User: The target is an EexN family lipoprotein from Enterobacterales.

Target sequence: MKKTLVTLIFIPLFLLTGCEDKYSKEWFIKNHDEMIAKYTECLLDHSWSEQICQNAKNAMKQERGQPDVEKGRKAAFDALKKQIATQKVPDLNHF

Starting minibinder: SKREIVLRYIRRIVRKVRAAGGPAARYSDDFMIEEATSVALDVLDETGNVELAVQAARHILVPQ

A model of the two together, with the target as the first chain:
Amino acid sequence: MKKTLVTLIFIPLFLLTGCEDKYSKEWFIKNHDEMIAKYTECLLDHSWSEQICQNAKNAMKQERGQPDVEKGRKAAFDALKKQIATQKVPDLNHF
Amino acid sequence: SKREIVLRYIRRIVRKVRAAGGPAARYSDDFMIEEATSVALDVLDETGNVELAVQAARHILVPQ
Repeated sequence: MKKTLVTLIFIPLFLLTGCEDKYSKEWFIKNHDEMIAKYTECLLDHSWSEQICQNAKNAMKQERGQPDVEKGRKAAFDALKKQIATQKVPDLNHF
Repeated sequence: SKREIVLRYIRRIVRKVRAAGGPAARYSDDFMIEEATSVALDVLDETGNVELAVQAARHILVPQ
């Protein structure tokens, strides 16, 4: 009579430490270059209704005051000003 | 003054966005109002142009 003994080695197949979802608010807080790039894109495209844009906005709100973040905010606003200076804006002529 | 005119239009935009309700109202949180005001006054200072300043605020506050 043969018994095949299967030694059950409980290797805890690991629960990976959770990774933050890419493009979440918390991910942007840890990735300032991507936060600033996405904030700028959302600003220029008027795409604030998109969840990714809300996440970048809320991350910017939390991370304000840091030198790289403030520099990125100013650059984003400079880009918006340039875009507006070149646009035709139909409603401005009807004040 | 031109600054007072710009601030008055920003208040009007915020009032309209909030009256629309729903998802549009989320864009008029205090952070976005502060951003819109800052950019608009900066545009006014650089260009002297009320219409461009107001358009910058609309870009921030009003979805397209």

Every structure here is computed, and every binding outcome is inferred from those models rather than measured.

What does E35M do to the binder?

Expert: It is predicted to impair binding. In the parent, E35 on helix 3 forms a salt bridge with target R73 and lies against target F77. The variant cannot be placed reliably on the target, but methionine has no charge, so losing the salt bridge is a likely cause.

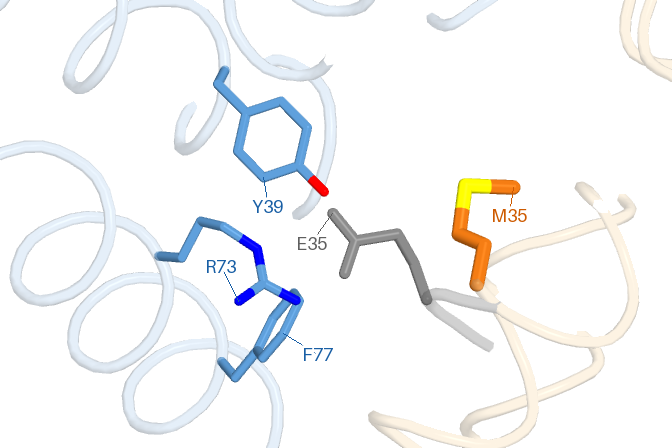
E35M overlaid on the parent's pose, with the old side chain in gray, the new one in orange, and target Y39, R73 and F77 in blue. These views use one predicted model apiece and draw its polar contacts as dashes; only those that persist from model to model count as bonds in the text.

User: What about E51T?

Expert: This variant comes out behind in the prediction. E51, on binder helix 4, rests against target L92, whereas the threonine variant has no dependable binding mode. Threonine is short and branched near the backbone, so it may reach the target less easily and suit the helix less well.

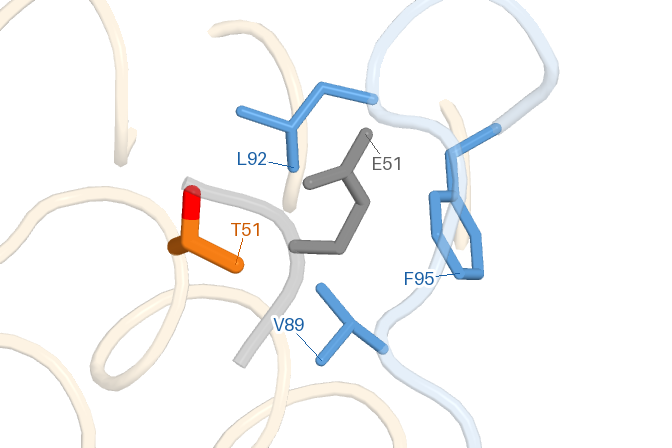
E51T with target V89, L92 and F95.

User: How does V43Y fare?

Expert: It is predicted to bind worse. V43 on binder helix 3 sits against target K81. A much larger aromatic ring may not fit there, though the modelled complex is too uncertain to show a clash.

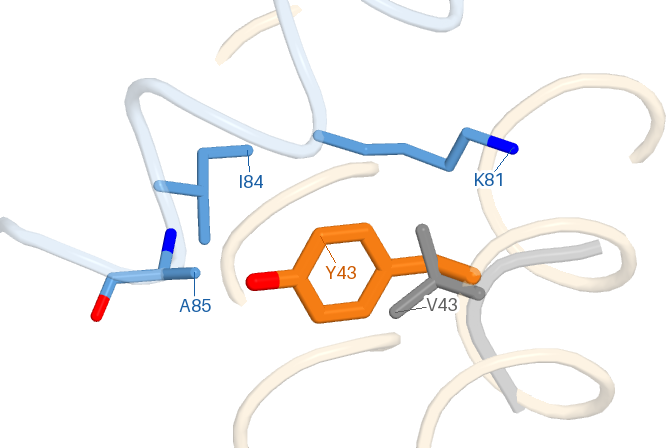
V43Y superimposed on the parent's pose, beside target K81, I84 and A85.

User: And L52D?

Expert: That mutation is expected to reduce affinity. L52 on binder helix 4 only grazes target I84, and the variant's placement is unclear, so contacts explain little. A short, negatively charged side chain may be costly beside that nonpolar residue.

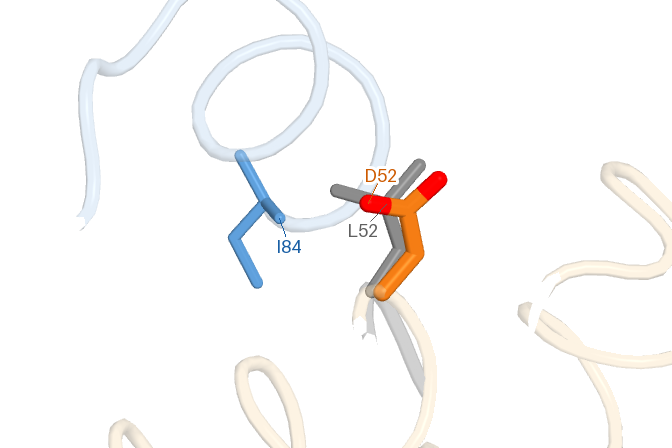
L52D laid over the parent's pose, next to target I84.

User: What happens with E35Y?

Expert: It comes out far behind in the prediction. Like methionine, tyrosine cannot replace the salt bridge to target R73, and its rigid ring may also crowd the area around target F77. Both reasons are inferences, since the model finds no convincing arrangement for this complex.

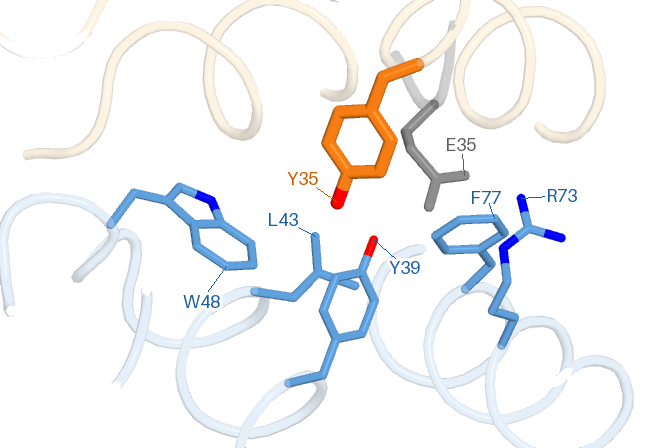
E35Y overlaid on the parent's pose, among target Y39, L43, W48, R73 and F77.

User: What is the effect of M32R?

Expert: It is predicted to be deleterious. M32 on binder helix 3 nestles against target W48 and K57. The arginine's contacts are uncertain, but it plausibly trades a good hydrophobic fit for repulsion from that lysine.

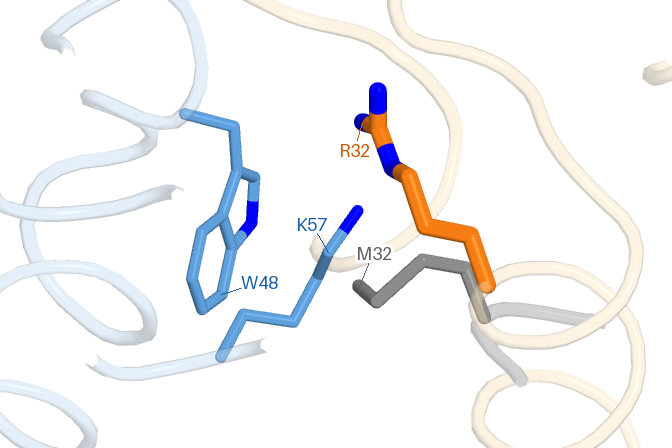
M32R with target W48 and K57.

User: How about Q55I?

Expert: This variant is predicted to bind worse, so the starting design remains the parent. Q55 on binder helix 4 leans on target I84. Isoleucine might seem a natural partner for that residue, yet the variant has no trustworthy pose, and the contacts do not say why.

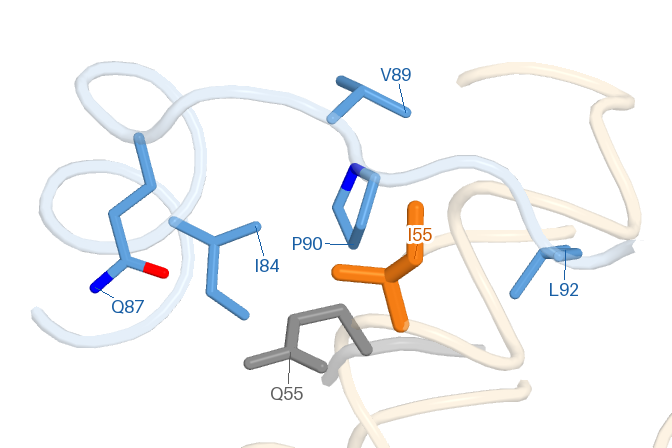
Q55I with target I84, Q87, V89, P90 and L92.

User: What does Y27D do?

Expert: It is predicted to bind far better, and this variant becomes the parent. Y27 on binder helix 2 touches target W48 and S49 and hydrogen-bonds to the S49 backbone. Of those contacts, aspartate keeps only W48. Elsewhere, binder E35 settles against target R73, binder S38 gains a hydrogen bond to the same arginine, and binder E51 meets target D91, while binder H59 loses its hydrogen bond to target H46. Such scattered changes suggest that a small, acidic residue here lets the whole binder seat more favorably.

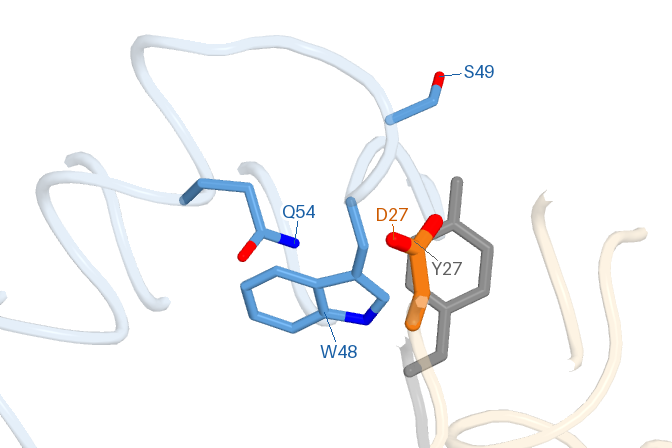
Y27D with target W48, S49 and Q54.

User: And A56N?

Expert: It is expected to enhance affinity, and it is carried forward with Y27D in the new parent. A56 on binder helix 4 scarcely reaches target L80 and I84, while asparagine makes real contact with I84. The longer side chain probably fills a little empty space.

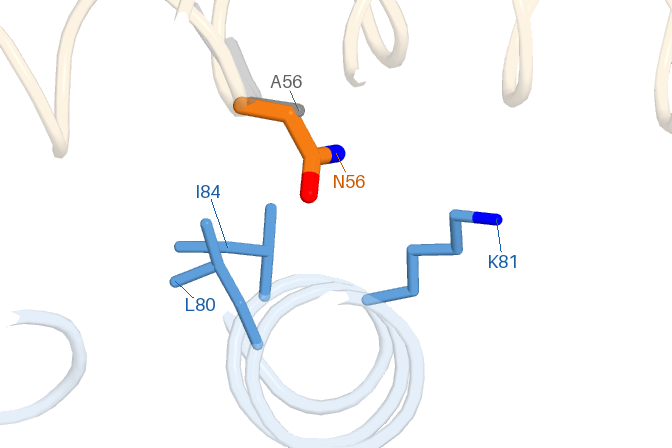
A56N with target L80, K81 and I84.

User: How does E51K compare?

Expert: It is predicted to be neutral, so the parent keeps E51. The glutamate lies against target D91 and L92. Lysine retains both, adds target V89 and P90, and forms a salt bridge with D91, while binder V54 picks up target L92. The extra contacts bring no clear advantage, which suggests that charge matters little at this position.

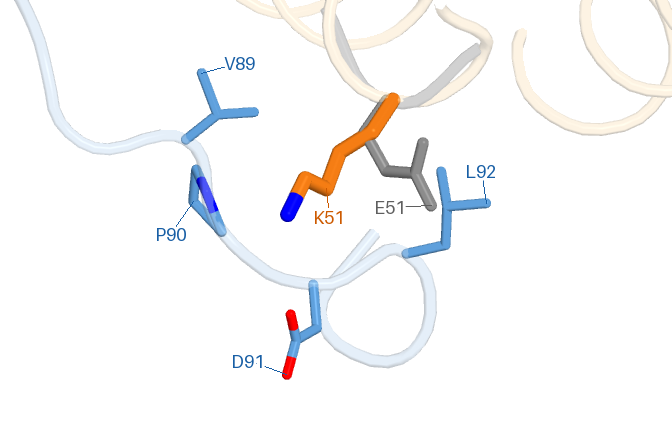
E51K with target V89, P90, D91 and L92.

User: What about L52R?

Expert: It comes out about level in the prediction and is not kept. Leucine merely brushes target I84 and V89. Arginine contacts target I84, A85 and V89 and hydrogen-bonds to the backbone of I84, A85 and Q87. Binder Q55 exchanges its contact with target V89 for hydrogen bonds to target Q87 and the K88 backbone, and binder E51 now reaches V89. The cost of immobilizing polar side chains and stripping their water may cancel these gains.

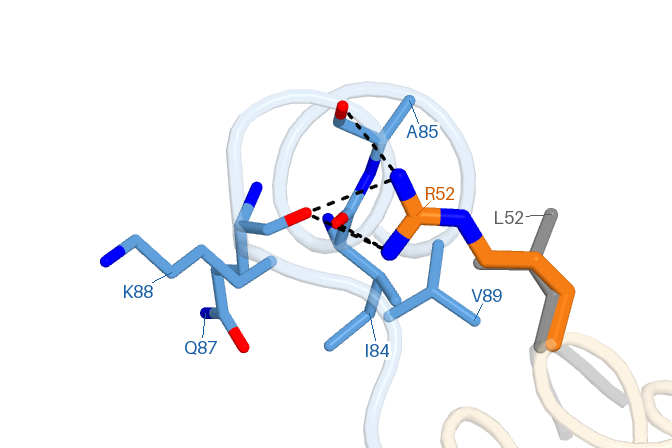
L52R with target I84, A85, Q87, K88 and V89.

User: What happens with S38W?

Expert: The mutation is predicted to impair binding. S38 on binder helix 3 hydrogen-bonds to target R73. Tryptophan gives that up to lie against target F77, and binder D42 gains packing against target K81. The added surface apparently does not make up for losing a small polar partner for the arginine.

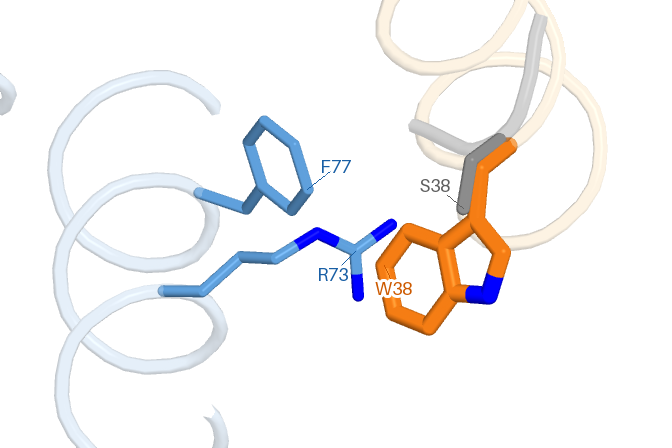
S38W with target R73 and F77.

User: And Y9F?

Expert: Predicted binding is essentially unchanged, and the parent retains Y9. At this site on binder helix 1, either ring rests against target L92 and F95, so the hydroxyl appears to contribute little.

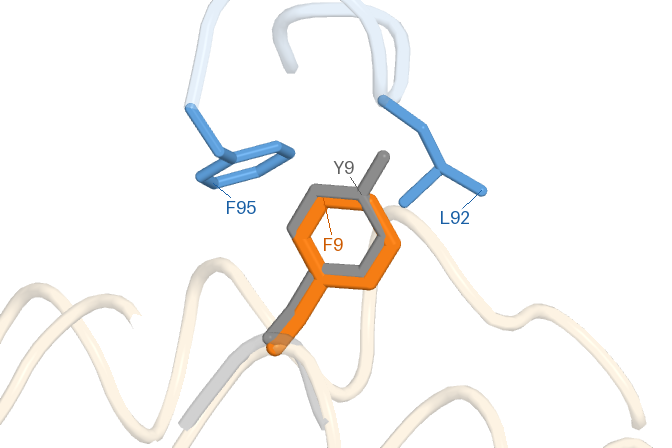
Y9F with target L92 and F95.

User: What is the effect of E51Q?

Expert: It is expected to leave affinity about the same and is not adopted. Glutamine keeps the contact with target L92 but loses D91, while binder I13 gains one with target F95. Glutamate, lysine and glutamine are all long and comfortable in a helix, which may be what threonine lacks, although E51T is compared with a different parent.

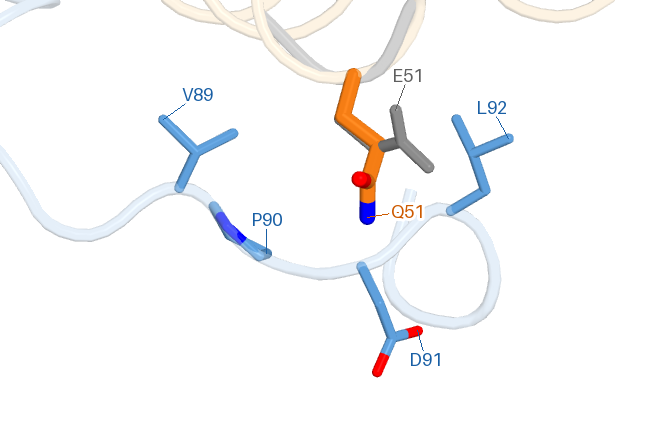
E51Q with target V89, P90, D91 and L92.

User: How does V50F fare?

Expert: It comes out behind in the prediction. V50 on binder helix 4 touches target L92, whereas phenylalanine finds no consistent partner. Binder Y9 also loses target L92, binder E51 loses target D91, and binder K16 no longer hydrogen-bonds to the backbone of target F95. The larger ring seems to displace the target's C-terminal tail.

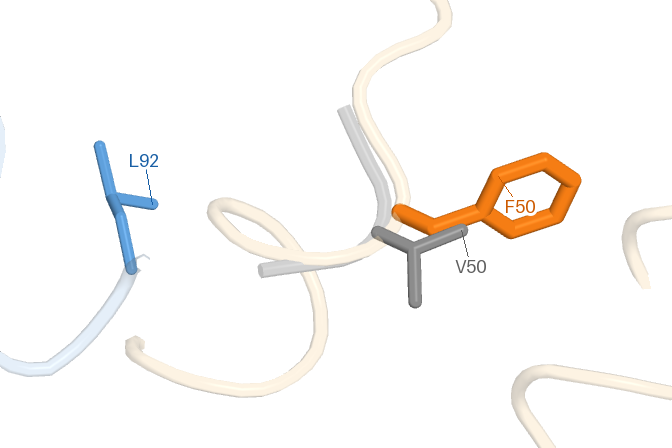
V50F with target L92.

User: What does L61N do?

Expert: It is predicted to be deleterious. At this position on binder helix 4, both leucine and asparagine only skim target H46, so the contacts do not account for the result. Leucine may help support the binder's own fold.

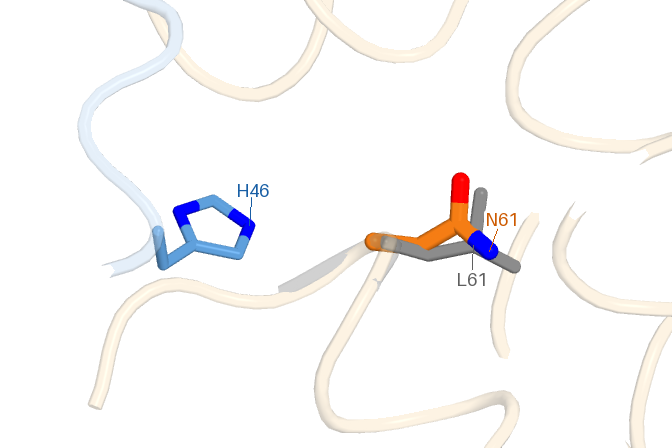
L61N with target H46.

User: Which design ranks highest overall?

Expert: The variant carrying Y27D and A56N does. It is predicted to bind far better than the starting design, and its interface is modelled with confidence.

Its sequence: SKREIVLRYIRRIVRKVRAAGGPAARDSDDFMIEEATSVALDVLDETGNVELAVQNARHILVPQ

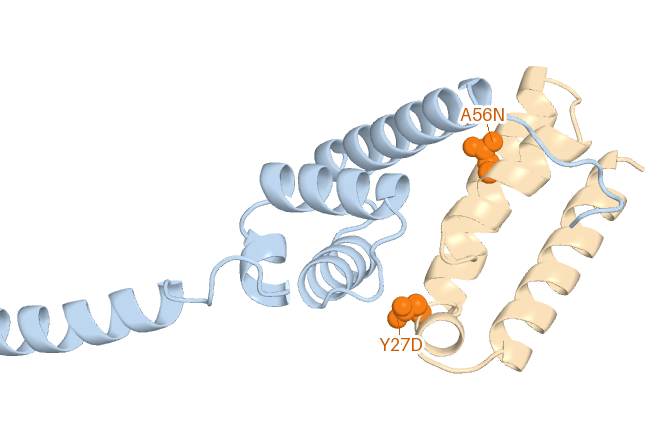
The whole final complex, with the target in pale blue, the binder in pale orange, and the side chains of D27 and N56 as orange spheres.

User: What does this target want from a binder?

Expert: The predictions favor acidic side chains facing the target's basic ones: binder D29 with target K57, binder E35 with target R64 and R73, and binder D42 and E46 with target K81. Of these, only E35 is varied, and both uncharged replacements fall behind. Nearby, the models prefer a small polar residue at binder position 38, a compact valine at 43, and methionine at 32 against target W48 and K57. Aspartate at 27 gives the largest predicted gain, and in the final model it touches target W48 and hydrogen-bonds to target Q54.

Much of the remaining interface covers nonpolar target residues. Binder Q55, N56, H59 and I60 share the patch formed by target L43, L80 and I84, with asparagine favored over alanine at 56. Binder Y9, V50, E51 and V54 hold L92 and F95 of the target's tail. There the predictions accept tyrosine or phenylalanine at 9, prefer valine to phenylalanine at 50, and tolerate a long side chain at 51 whether acidic, basic or neutral.

In the binder, the predictions argue against large aromatics at 35, 38, 43 and 50, arginine at 32, threonine at 51, aspartate at 52, isoleucine at 55 and asparagine at 61. Additional contacts, like those of E51K and L52R, do not by themselves improve predicted binding.